The target is an HTH cro/C1-type domain-containing protein from an unclassified Rhodococcus, and the sequence used may be just one domain of it.

Target sequence: MPVFDLADRLRKSLRVSGMAVTEMADYLGITRETAGRYMNGHVRVPTATLRVWAMATNVPFEWLKDGVVPAELAAETQGAEPNRRTLD

The starting design is an 87-residue helical minibinder: SNSNYPLNPDQEKLAKKAVDKFEDELFQLLKTGASVKEVQKHVKEVTAYIEKELKDKNLSEEERIEIVDEITDRIFDAADERKKALQ

The site comprises target helix residues Y27, Y38, T47, A48, R51, V52, M55 and F61, plus loop residues R44 and P46. Binder helix 2 starts against Y27, V52 and M55, and helix 3 runs from R44 to R51. All structures and binding changes here are computed predictions, not observations. Each step is compared with the reference, the best design so far, and swaps always name binder residues.

Step 1 combines L30Q in helix 1 with T72S and F76M in helix 3. L30 grazes target M55, T72 rests on A48, and F76 lies against R51. In terms of binding, the trio is predicted to be a large step backward. No reliable pose emerges, perhaps because nonpolar packing is disturbed, though no single swap can be blamed.

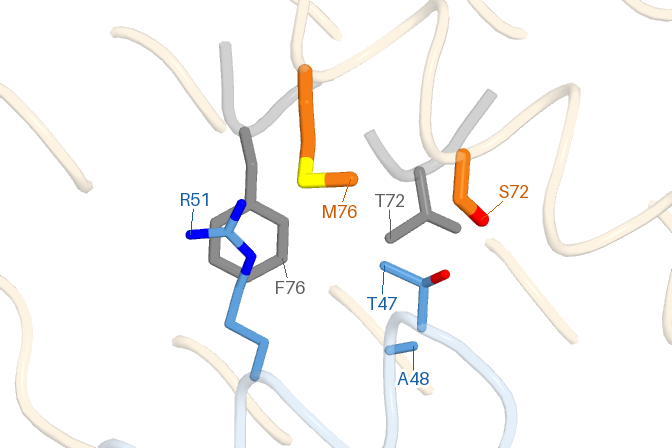
F76M and T72S near target T47, A48 and R51, with old side chains gray, new ones orange and target residues blue. Each close-up shows one of several predicted models, with close polar atoms joined by dashes; only those that persist from model to model count as bonds in the text.

Step 2 is D69Y. This helix 3 aspartate forms a salt bridge with target R44, packs against P46 and T47, and hydrogen-bonds to T47, including its backbone. The change is predicted to hurt binding badly. The complex becomes uncertain, probably because a bulky, neutral ring cannot reproduce the compact carboxylate's bonds in this arrangement.

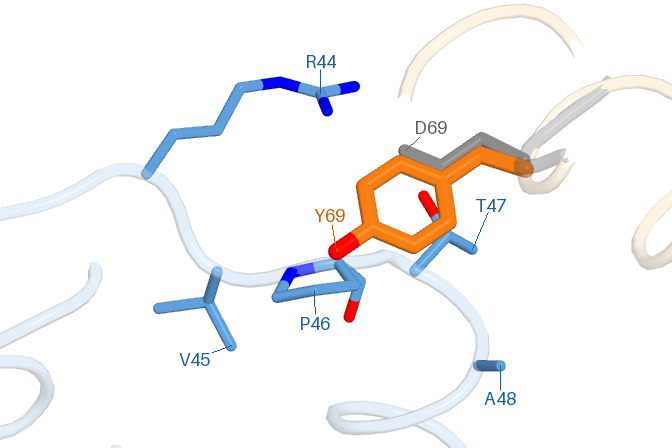
D69Y overlaid on the reference pose, by target R44, P46 and T47.

Step 3 makes I65L, E66I and D69E in helix 3. I65 only brushes target R44, while E66 and D69 both pair with its charge. Were the binder to take on these swaps, the expected result would be a large loss of binding. No dependable pose is found. Removing one acid and lengthening the other may upset the bonds around R44 and T47.

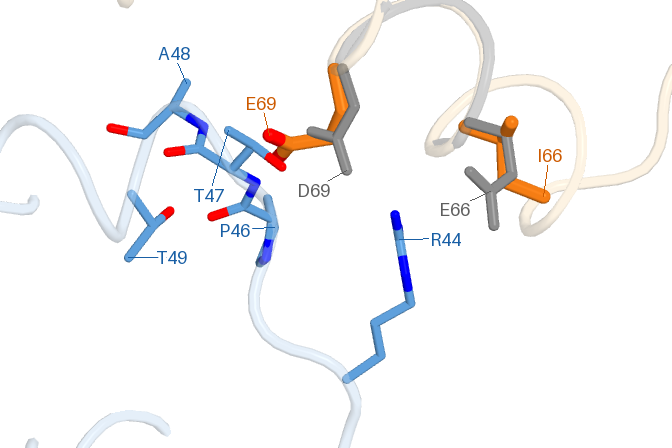
D69E and E66I overlaid on the reference pose, by target R44, P46 and T47.

Step 4 is K17E, at a helix 1 lysine with no steady target contact. For predicted binding, it is neither a gain nor a loss, and the reference stays. The glutamate also makes no lasting contact, which likely explains why reversing the charge matters little.

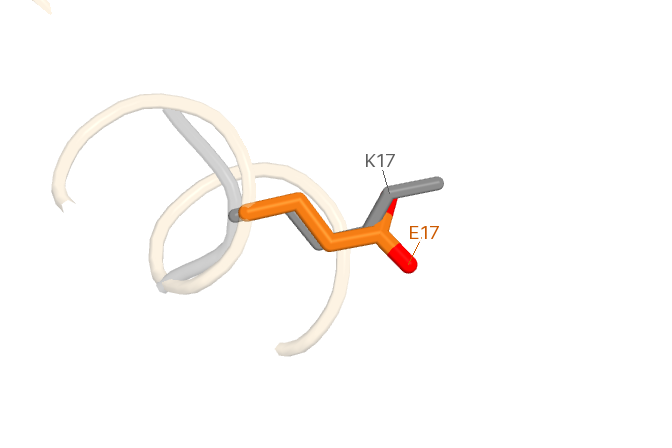
K17E, with no target residue close enough to draw.

Step 5 pairs E66L with D69A, replacing both acids that bridge to target R44. The change is predicted to hurt binding severely. The binder has no convincing placement, plausibly because nonpolar side chains can neither balance the arginine nor hydrogen-bond to T47.

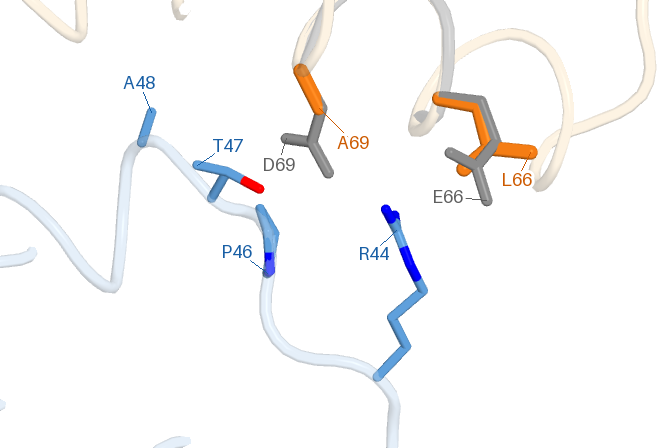
D69A and E66L overlaid on the reference pose, by target R44, P46 and T47.

Step 6 is D73E, lengthening the helix 3 acid that pairs with target R51. Were the binder to adopt it, modelled binding would stay about the same, so it is not kept. E73 gives up the salt bridge and packs against T47, apparently an even trade.

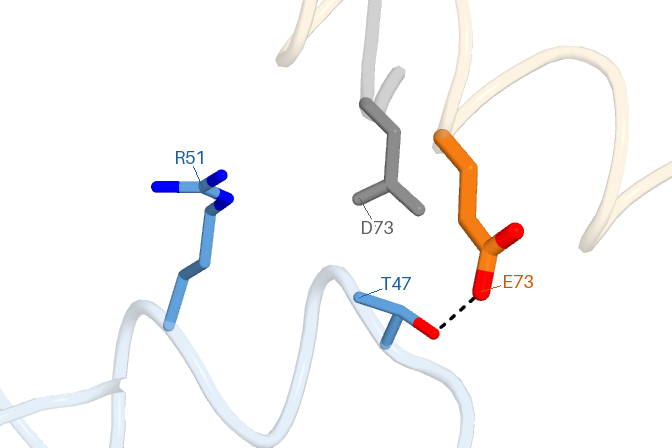
D73E beside target T47 and R51.

Step 7 is F76Q, replacing the ring that lies against target R51. In terms of binding, it is a predicted improvement, and it becomes the reference. Q76 hydrogen-bonds to R51 and packs against T47 and A48, so an amide seems to suit the arginine better than the ring does.

The pose also shifts. Binder L30 now meets target R51, V36 meets V52, and V43 meets A48. Binder K37 leaves Y27, E66 loses its bridge to R44, and D69 loses its bond to the T47 backbone.

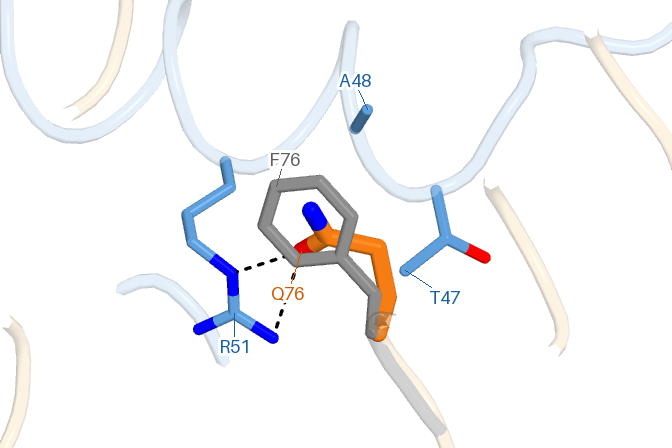
F76Q by target T47, A48 and R51, with the old binder overlaid on the new pose.

Step 8 is V43N, at the helix 2 valine resting on target A48. The change is predicted to help binding and is carried forward. N43 only skims A48 and V52, and binder D73 stops packing against T47. These contacts do not explain the gain.

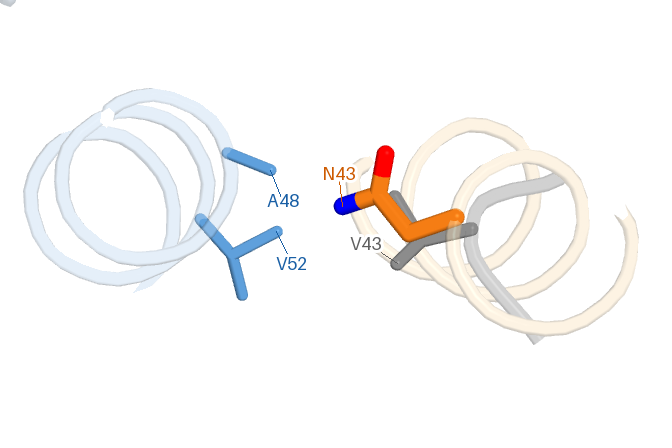
V43N beside target A48 and V52.

Step 9 combines V39W and N43F in helix 2 with D80Q in helix 3. V39 packs against target M55, N43 skims A48 and V52, and D80 forms a salt bridge with R51. Were the binder to take on all three, predicted binding would fall sharply. No reliable pose remains. The large rings may crowd the interface, and the lost charge may also count.

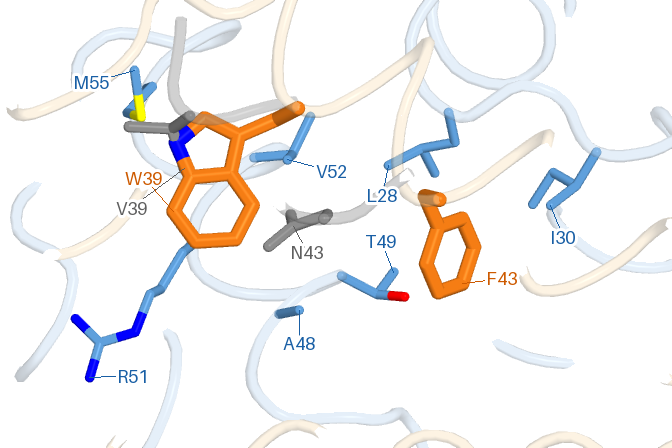
V39W and N43F near target A48, V52 and M55.

Step 10 makes D73Q, Q76H and D80Q. In the reference, D73 now bridges to target R44 and hydrogen-bonds to T47 and its backbone. Q76 bonds to R51 and touches T47 and A48, while D80 pairs with R51. For binding, the set is a large predicted step backward.

Q73 merely packs against T47, while H76 and Q80 both hydrogen-bond to R51. Binder E66 regains R44, but Q40 loses its bond to the target Y27 backbone. Neutral groups probably substitute poorly for the acids facing the arginines, though the swaps are not separated.

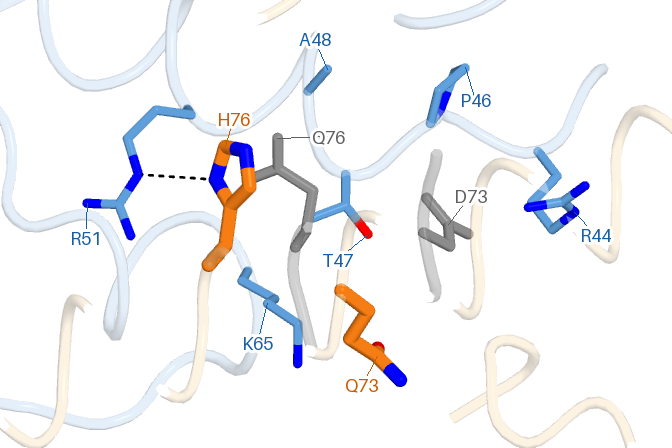
Q76H and D73Q near target R44, T47 and R51.

Step 11 combines L30K, N43M and D80R. L30 and D80 both contact target R51, and N43 lies lightly on A48 and V52. The change is predicted to hurt binding greatly. The pose becomes uncertain, and repulsion between R51 and the new positive charges is a plausible cause.

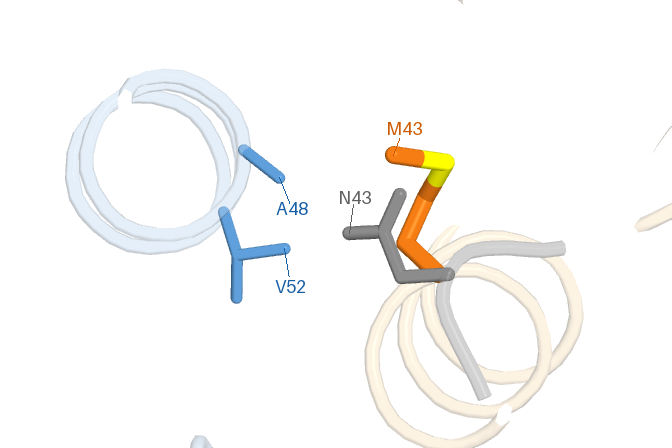
N43M beside target A48 and V52.

Step 12 makes V39F, N43S and D80E, where the old residues meet target M55, the A48/V52 patch and R51, respectively. Were the binder to accept these, a large loss of binding would be expected. No trustworthy pose appears even though position 80 stays acidic. As in step 9, a ring at 39 may be too big, but the other swaps could contribute.

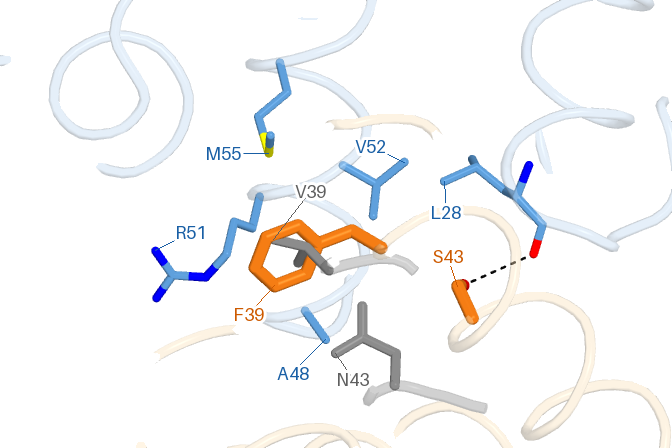
V39F and N43S near target A48, V52 and M55.

Step 13 pairs I67V with D69Y. I67 has no steady target contact, and D69 now only bridges to target R44 and packs against P46. In terms of binding, the pair is a predicted improvement, and both swaps enter the reference.

Y69 packs against R44 and P46, while binder E66 and E70 form salt bridges with R44. The contrast with step 2 likely reflects the shifted pose: D73 now bonds to T47, freeing position 69 for a ring. V67 makes no steady target contact, but an indirect contribution cannot be excluded.

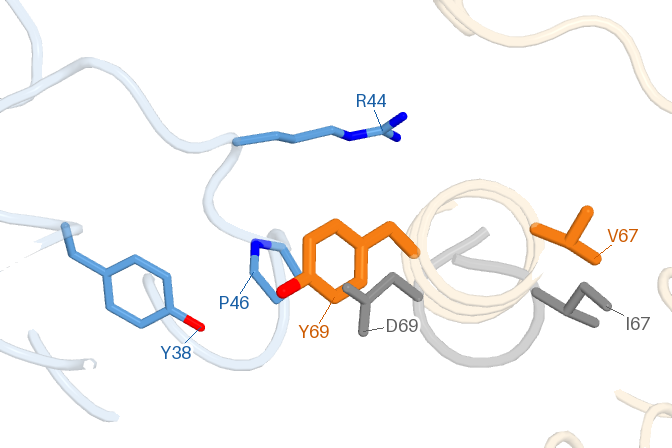
D69Y and I67V, with target Y38, R44 and P46.

Step 14 is S3K, at a loop serine near the binder's N terminus with no lasting target contact. The change is predicted to be neutral for binding and is dropped. K3 only grazes target R44, probably too lightly to matter.

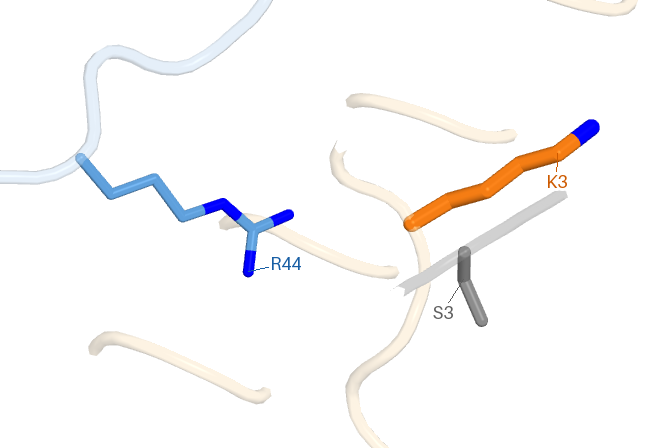
S3K near target R44.

Step 15 is Q76L, replacing the glutamine that bonds to target R51 and packs against T47 and A48. Were the binder to take it on, predicted binding would drop steeply. No dependable pose is found. Leucine is similar in size but cannot hydrogen-bond through its side chain, which suggests that this pose relies on the amide.

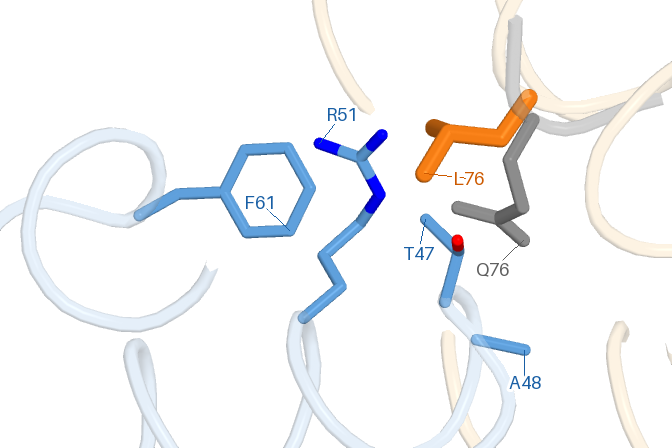
Q76L overlaid on the reference pose, by target T47, A48 and R51.

Step 16 combines Q40L, E66M and T72S. Q40, in helix 2, bonds to the backbone of target L28 and packs against L28 and V52. E66 bridges to R44, and T72 no longer has a steady contact. For binding, the trio is a predicted improvement and becomes the reference.

L40 packs against V52, M66 lies along R44, and S72 grazes A48. Leucine may suit the nonpolar V52, and the acid at 66 may be dispensable now that E70 and D73 serve R44. No swap can be credited alone.

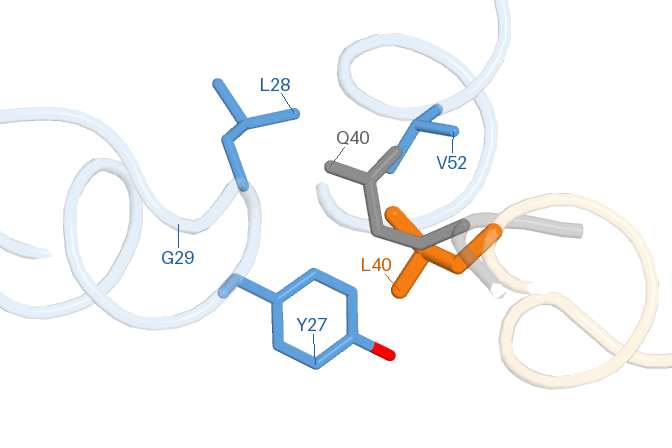
Q40L near target Y27, L28 and V52.

Step 17 is K31L, at a helix 1 lysine without a steady target contact. The change is predicted to be neutral for binding and is not kept. The leucine likewise stays out of the interface.

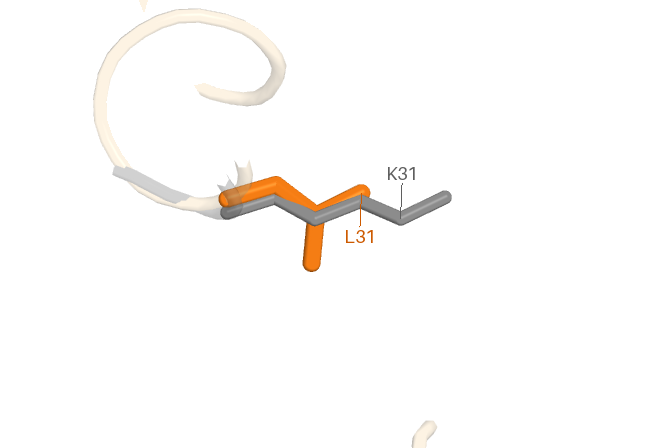
K31L, with no target residue close enough to draw.

The best design is the one from step 16, carrying Q40L, V43N, E66M, I67V, D69Y, T72S and F76Q. It is predicted to bind far better than the start, with a confidently modelled interface.

Final sequence: SNSNYPLNPDQEKLAKKAVDKFEDELFQLLKTGASVKEVLKHNKEVTAYIEKELKDKNLSEEERIMVVYEISDRIQDAADERKKALQ

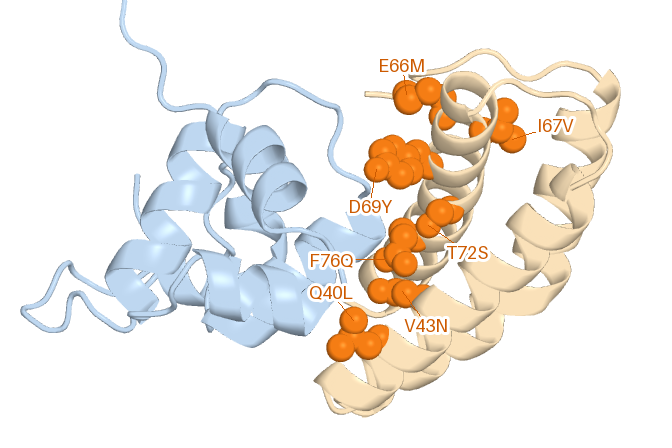
The whole final complex, with the target pale blue, the binder pale orange and side chains that differ from the start as orange spheres.

The predictions favor a binder that meets the target's arginines with acids and surrounds them with packing. At target R44, binder E70 and D73 supply charge, and D73 also hydrogen-bonds to T47. M66 and Y69 pack alongside, with the tyrosine also covering P46 and bonding to Y38. At target R51, the favored partners are an acid at 80, a hydrogen-bonding amide at 76 and the nonpolar L30.

On helix 2, the predictions favor aliphatic V36, V39 and L40 against target Y27, M55 and V52, plus N43, which ends up bonded to the A48 backbone. They disfavor leucine at 76 and replacing D69 while it still anchors T47. On the weaker evidence of combined swaps, they also disfavor large rings at 39, positive charges beside R51 and neutralizing the acids at 73 and 80.